The target is RsfS, a ribosomal silencing factor from Pseudomonadota.

Target sequence: MLTIEEKVLAVVAALEDIKANDICVLDTSKKSPMFERMVIASANSPRQTRALADHVSKQLKSRGEQILSVEGEESGEWVLVDLGDVVVHVMQPAVRSYYQLEDLWSMRHLPPNATNEVK

Starting nanobody: EVQLLESGGGLVQPGGSLRLSCAASGFTVSSYFMSWVRQAPGKGPEWVSGITRGSGRIYYADSVKGRFTISRDNSKNTLYLQMNSLRAEDTAVYYCARNLMELVPNLYDYRGQGTLVTVSS

A model of the two together, with the target as the first chain:
Amino acid sequence: MLTIEEKVLAVVAALEDIKANDICVLDTSKKSPMFERMVIASANSPRQTRALADHVSKQLKSRGEQILSVEGEESGEWVLVDLGDVVVHVMQPAVRSYYQLEDLWSMRHLPPNATNEVK
Amino acid sequence: EVQLLESGGGLVQPGGSLRLSCAASGFTVSSYFMSWVRQAPGKGPEWVSGITRGSGRIYYADSVKGRFTISRDNSKNTLYLQMNSLRAEDTAVYYCARNLMELVPNLYDYRGQGTLVTVSS
Repeated sequence: MLTIEEKVLAVVAALEDIKANDICVLDTSKKSPMFERMVIASANSPRQTRALADHVSKQLKSRGEQILSVEGEESGEWVLVDLGDVVVHVMQPAVRSYYQLEDLWSMRHLPPNATNEVK
Repeated sequence: EVQLLESGGGLVQPGGSLRLSCAASGFTVSSYFMSWVRQAPGKGPEWVSGITRGSGRIYYADSVKGRFTISRDNSKNTLYLQMNSLRAEDTAVYYCARNLMELVPNLYDYRGQGTLVTVSS
């Protein structure tokens, strides 16, 4: 069982193994009741996005950690790996630039009722 | 067409209880991270609770933990929020919202029109 910091280091190492770009680690422990750290990285293609997510999953499993869920593998534009205390996002640069996950924790807007287009 | 319809709001005294419902159509509620979000008068939106897709892990904001319970009935495609031990500061319009991505509580692609909860003596 890894500590949160050991888990983050293993995630970053796995992302570096497959040459992820712009790796960012956020301490979310005072911002989210759902997890303690968010790790965000960019990938150059949907195939690399999926390969990064898969490699993170396998490397953490080999260290005895459980992968709670993986979302977004089909398209490869944005893949989330849920490790419990640590959540990993691997995103195409355009998607990352559009959603700016680093800033979301203070977002104060609701979407329009039922007809909203998410950009 | 995605639709979310909240109901069950009303006027209640402090310490009271209400159960909110959110009837969903146009998508399967268990396939998405679903959230309750509230907006008090003159304030920005506040995420209250969420339930993950599939087997449904559950999360609460600290302000409601121990008092509110989120649940989902997949056979009715409906999300619920049981609110107990209500306080004046819980007064808000409550929205049911579909999250764009799991575990990202401030990024929603759809929400309903809301249901008003007023906690007042």

The site spans strands carrying the target's acidic Glu71 and Asp82 and hydrophobic Trp78 and Leu80. It also includes Tyr99, Leu104 and Trp105 in helices, Met34 in a loop, and the C-terminal tail. The nanobody engages it mainly through CDR3. All structures and outcomes here are computed, with nothing measured in a laboratory. Each mutant is made from the incumbent, the best design so far, and compared with it.

## Mutant 1

Q: What do N106L and Y108L do in CDR3?

A: Computed binding stays about level, so neither is kept. Binder Leu106 lacks the amide that hydrogen-bonds to the backbone of target Leu104, while binder Leu108 rests against target Pro111 as the tyrosine does. That hydrogen bond appears dispensable here.

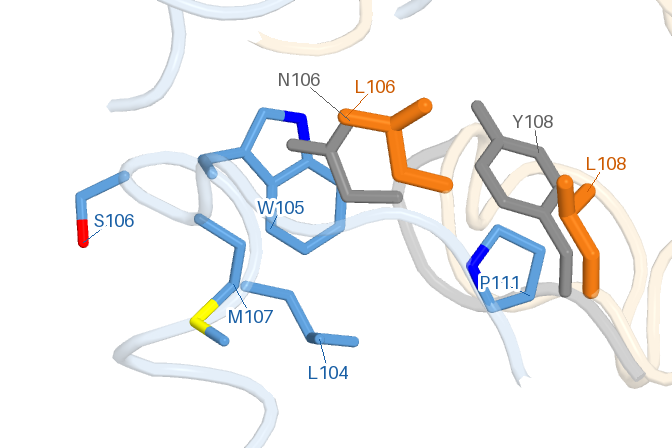
N106L and Y108L near target Leu104 and Pro111, with old side chains gray, new ones orange and target residues blue. In every panel, a dashed line is a polar contact in that particular model; the text follows the consensus of the predictions, so the two can differ.

## Mutant 2

Q: How does R53K in CDR2 fare with E102Q in CDR3?

A: The calculation has no real preference, and the incumbent stays. Binder Gln102 removes a negative charge near target Glu71 and Asp82, but binder Lys53 loses arginine's hydrogen bond to the target's Val70 backbone. A gain and a loss may cancel.

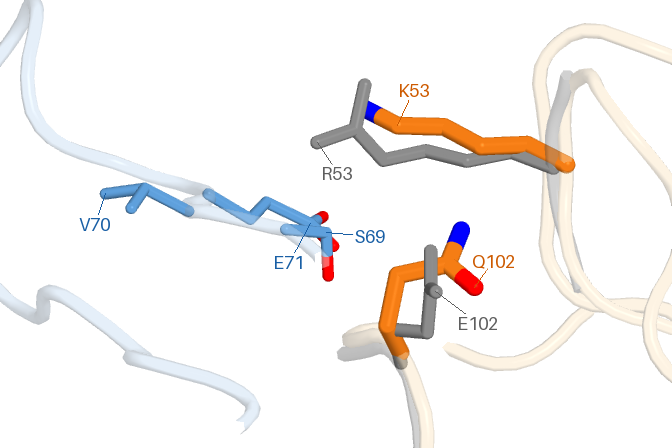
E102Q and R53K near target Ser69, Val70 and Glu71.

## Mutant 3

Q: What about two smaller residues, R53G and L103T?

A: Computed binding goes down sharply. Binder Gly53 gives up target Val70 and Glu71. Binder Leu103 lies against target Met34, Phe35 and Asp82, of which threonine retains only Phe35. Either loss could be responsible.

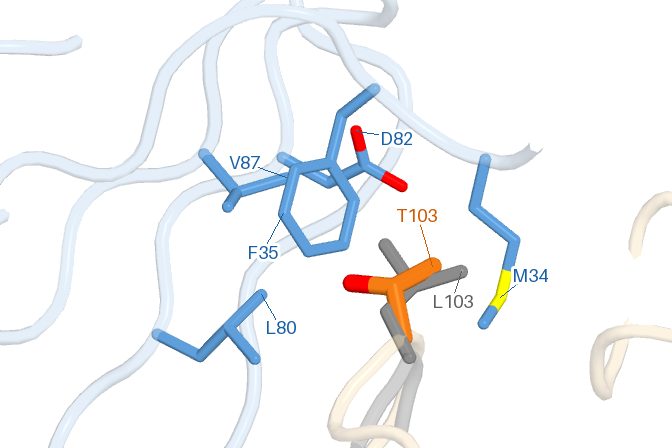
L103T beside target Met34, Phe35 and Asp82.

## Mutant 4

Q: What follows from Y59E in CDR2 and L100F in CDR3?

A: The pair is strongly disfavored by the calculation. In the incumbent, binder Tyr59 covers target Met34 and binder Leu100 meets target Tyr99 and Val118. The mutant cannot be placed reliably, so a misplaced charge or an oversized ring is only conjecture.

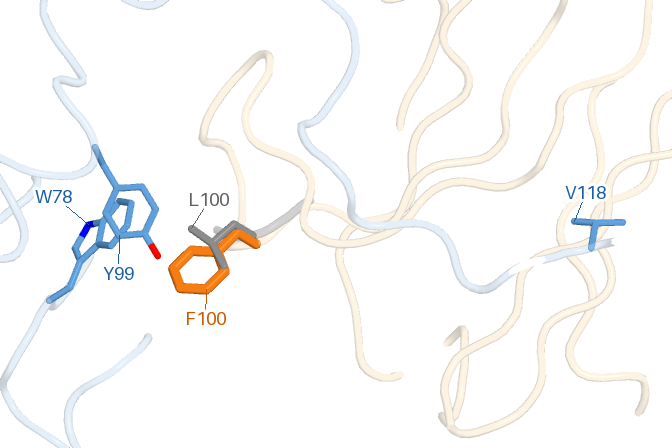
L100F with target Trp78, Tyr99 and Val118.

## Mutant 5

Q: How do two glutamines, E102Q and V104Q, affect things?

A: They are predicted to strengthen binding, and both enter the incumbent. Binder Gln102 keeps its backbone hydrogen bond to target Glu71 and adds a side-chain one in place of charge repulsion. Where valine only grazes the surface, binder Gln104 hydrogen-bonds to target His89 and Trp105.

These polar pairings plausibly help, but the pose also shifts, drawing the binder's framework Pro45 off the target's tail, and neither change is tested alone.

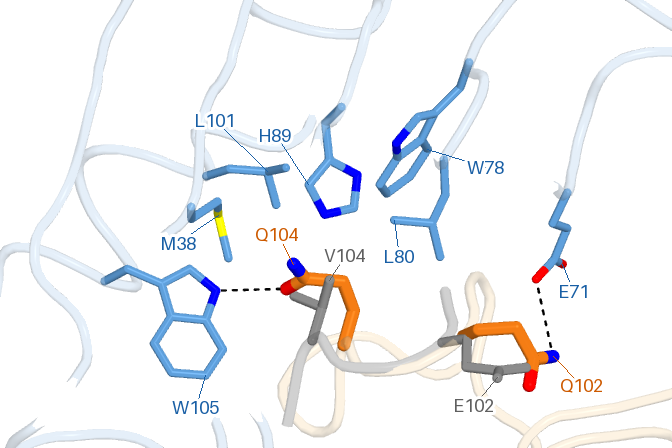
V104Q and E102Q among target Glu71, His89 and Trp105.

## Mutant 6

Q: Where do Y59M and M101W lead?

A: This mutant is far inferior by the score and has no dependable pose. Binder Met101 lies against target Glu71, Trp78 and Leu80, where a rigid indole may not fit. Removing the binder's Tyr59 ring from target Met34 could also matter.

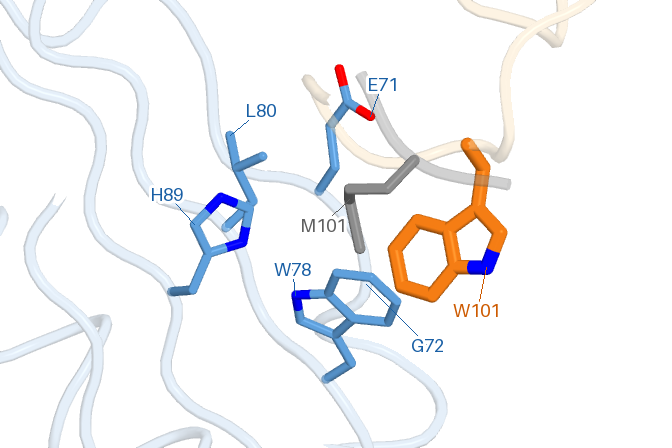
M101W near target Glu71, Trp78 and Leu80.

## Mutant 7

Q: Suppose we take R53V with Q102I?

A: Computed binding falls steeply, and the nanobody's placement becomes uncertain. Binder Arg53 and Gln102 offer side-chain hydrogen bonds to target Val70 and Glu71. Branched hydrocarbons cannot supply these, which may explain the fall.

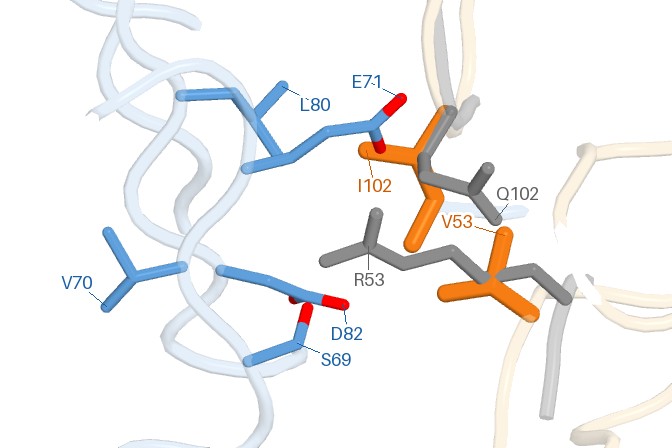
Q102I and R53V near target Val70, Glu71 and Leu80.

## Mutant 8

Q: What is the effect of L103G with Y108W?

A: They are predicted to weaken binding greatly. Without a side chain, binder Gly103 surrenders the packing on target Met34, Phe35 and Asp82, and may loosen CDR3. The pose shifts and binder Trp108 finds target Leu110, apparently without compensating.

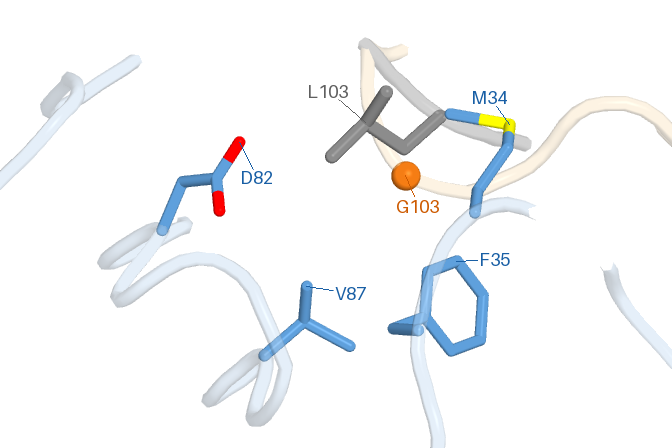
L103G beside target Met34, Phe35 and Asp82.

## Mutant 9

Q: How do M101V, L103V and Y108D work together?

A: The calculation heavily disfavors them and settles on no trustworthy arrangement. The binder's shorter valines might fail to reach target Trp78 and Phe35, and binder Asp108 might repel target Glu117, but no contacts confirm this.

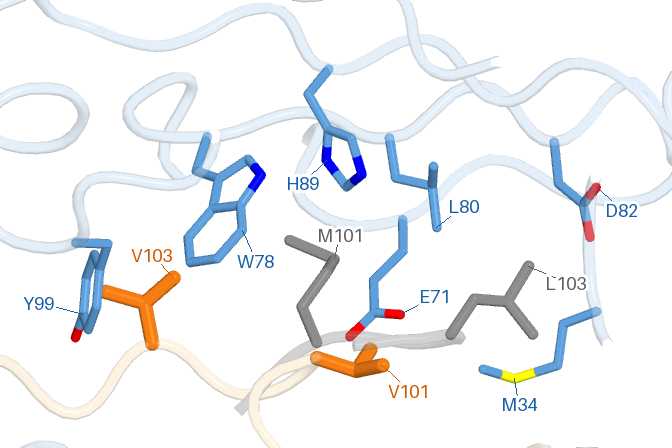
L103V and M101V laid onto the earlier pose, near target Met34, Trp78 and Asp82.

## Mutant 10

Q: What happens with L100I and M101L?

A: Computed binding goes far down. Binder Ile100 still meets target Tyr99, and binder Leu101 still meets target Glu71, Trp78 and Leu80. Binder Pro105 does leave target Trp105, but the contacts do not explain so large a drop.

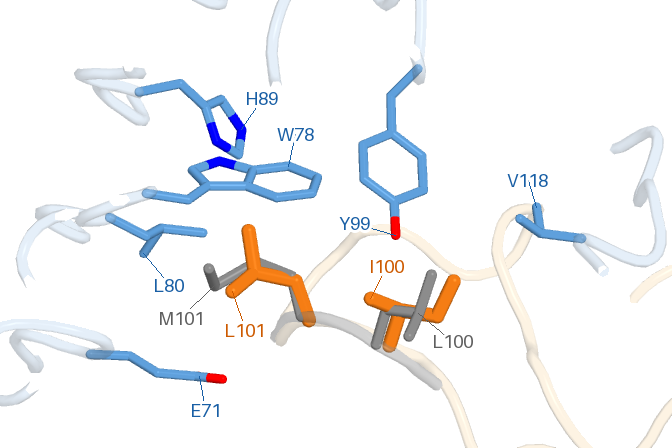
M101L and L100I with target Trp78, Leu80 and Tyr99.

## Mutant 11

Q: And two tryptophans, L103W and Q104W?

A: By the score, the result is much inferior, with no credible pose. The changes remove binder Leu103 from target Phe35 and binder Gln104 from target His89 and Trp105. Adjacent indoles may simply be too bulky.

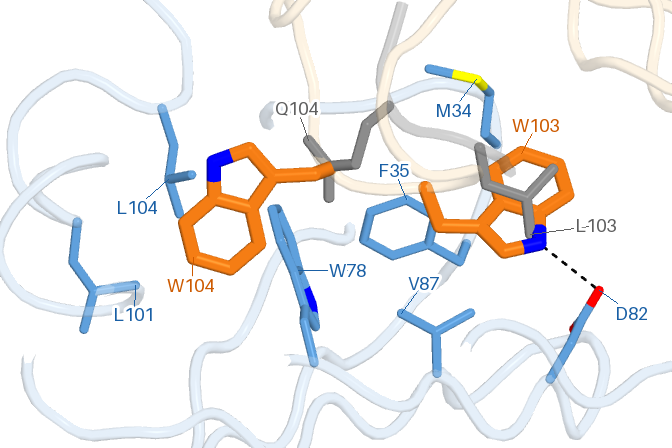
Q104W and L103W near target Phe35, Trp78 and Leu101.

## Mutant 12

Q: What comes of R53K, M101R and Q104L?

A: The trio is predicted to weaken binding. In a shifted pose, binder Lys53 forms a salt bridge with target Glu71, and binder Arg101 hydrogen-bonds to the target's Trp78 backbone. Hydrogen bonds to target Val70, His89 and Trp105 disappear, perhaps outweighing those gains.

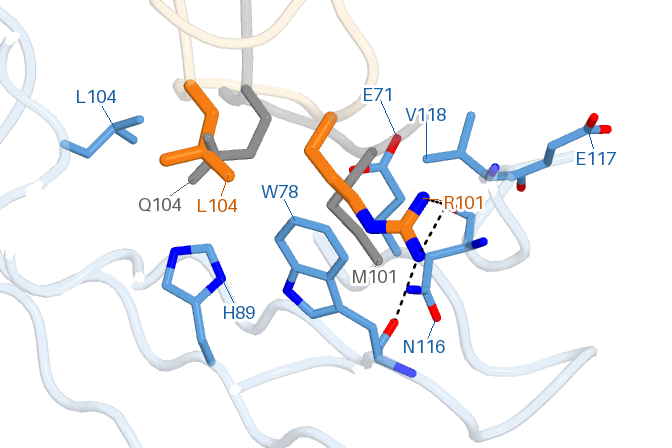
Q104L and M101R among target Glu71, Trp78 and His89.

## Mutant 13

Q: How does F33M in CDR1 combine with Y108D?

A: Computed binding drops a long way. Binder Met33 only brushes target Met34, where phenylalanine packs. Binder Asp108 loses tyrosine's light touch on the target's tail, possibly repelled by Glu117 there. The two effects cannot be separated.

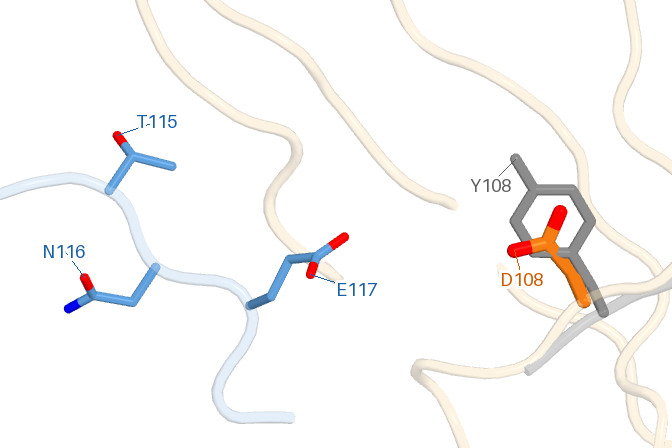
Y108D near target Thr115, Asn116 and Glu117.

## Mutant 14

Q: What should we expect from R53H, Y59W and Q102R?

A: They are disfavored by the calculation. Binder Trp59 covers target Pro33 and Met34, but binder Arg102 trades target Glu71 for the Trp78 backbone. Binder His53 scarcely reaches that glutamate, and binder Met101 leaves it. Reduced engagement of target Glu71 is a plausible cause.

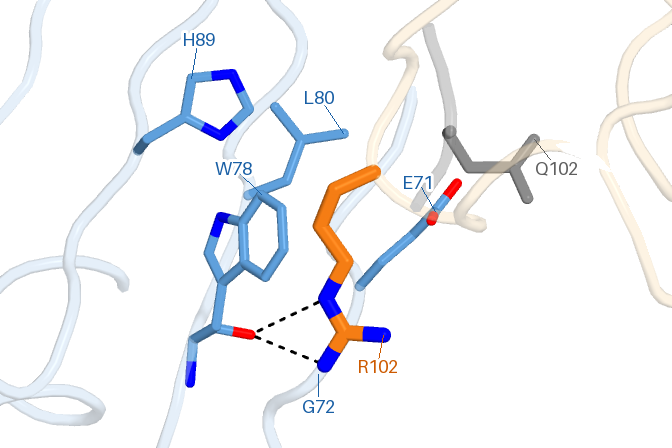
Q102R with target Glu71, Trp78 and Leu80.

## Mutant 15

Q: What do M101K and N106Q bring?

A: Computed binding goes up, making this the incumbent. Binder Lys101 preserves methionine's packing on target Glu71, Trp78 and Leu80, adding a salt bridge to that glutamate and a hydrogen bond to the tryptophan's backbone. A slim chain with a positive tip seems suited to this oily yet acidic patch.

Credit may be shared, since binder Gln106 now settles against target Leu104 and Trp105, and binder Arg53 gains a salt bridge to target Glu71.

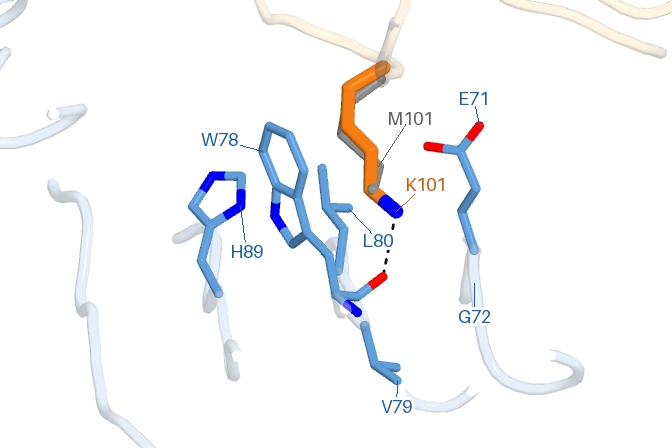
M101K beside target Glu71, Trp78 and Leu80.

## Mutant 16

Q: How do the aromatic changes K101Y and Q102F fare?

A: They are predicted to weaken binding severely, and no reliable complex emerges. Replacing binder Lys101 removes a charge partner for target Glu71, and neighboring rings may crowd the target's strands.

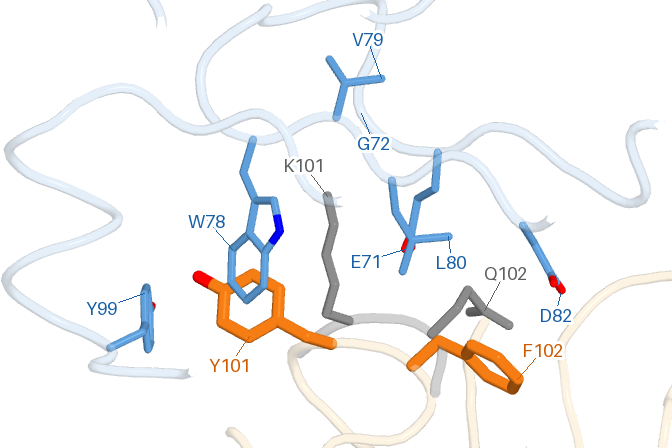
K101Y and Q102F laid onto the earlier pose, near target Glu71, Trp78 and Leu80.

## Mutant 17

Q: What about F33W with R57I in CDR2?

A: The mutant is far inferior by the score. Binder Trp33 stays on target Met34, but binder Ile57 cannot replace arginine's salt bridge to target Asp82. The bridge from binder Lys101 to target Glu71 also goes, suggesting that lost charge pairing contributes.

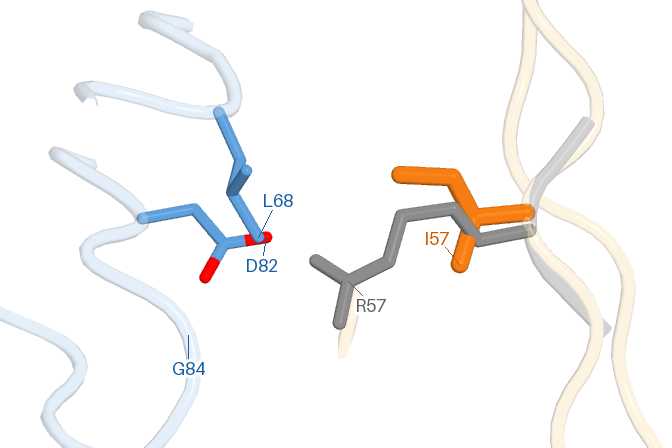
R57I near target Leu68 and Asp82.

## Mutant 18

Q: What results from I58T, Q104V and D109N?

A: The calculation favors them, and all three are kept. Binder Asn109 hydrogen-bonds to target Glu117, which aspartate would tend to repel. The binder's framework also engages the tail, with Val37 on target Leu110 and the Gly44 and Pro45 backbones bonding to target His109.

Binder position 58 makes no lasting contact before or after, and the return to Val104 sacrifices hydrogen bonds to target His89 and Trp105. The tail contacts may more than repay that loss.

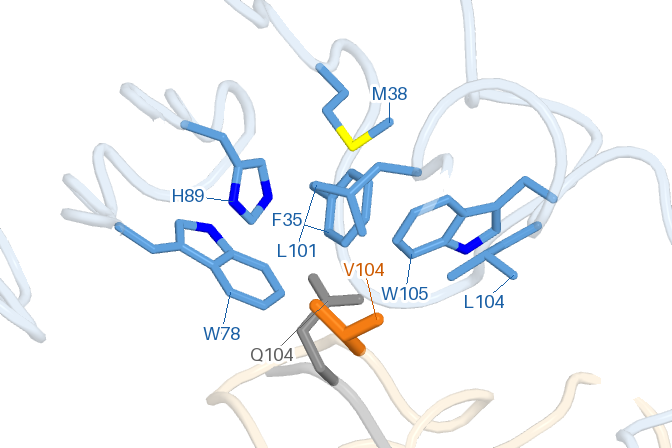
Q104V among target Trp78, His89 and Trp105.

## What the predictions favor

The best design overall is mutant 18: EVQLLESGGGLVQPGGSLRLSCAASGFTVSSYFMSWVRQAPGKGPEWVSGITRGSGRTYYADSVKGRFTISRDNSKNTLYLQMNSLRAEDTAVYYCARNLKQLVPQLYNYRGQGTLVTVSS

It carries I58T, M101K, E102Q, N106Q and D109N, has a confidently predicted interface, and is far superior to the start by the score.

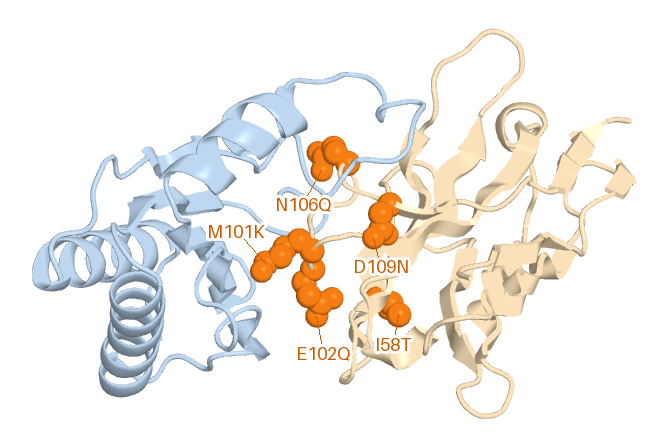
The final complex, with the target pale blue, the binder pale orange and side chains that differ from the start as orange spheres.

Because the changes come in groups, the lesson for each position is an inference. At the target's acidic strands, the predictions favor positive or neutral polar partners: binder Arg53, Lys101 and Gln102 around target Glu71, and binder Arg57 at target Asp82. Charge alone seems insufficient, as mutants with arginine at binder position 101 or 102 are disfavored.

For hydrophobic packing, they favor keeping binder Leu103 on target Phe35, binder Leu100 and Leu107 on target Tyr99, and binder Trp47, Tyr59 and Pro105 on target Met34. Amides suit binder positions 106 and 109, facing target Leu104 and Glu117, while binder Tyr108 and the framework hydrogen-bond along the tail. Binder position 104 can be valine or glutamine.

The calculation argues against large aromatic rings at binder positions 100 to 104, shrinking Leu103, placing acids at 59 or 108, and trading Arg53 or Arg57 for nonpolar residues.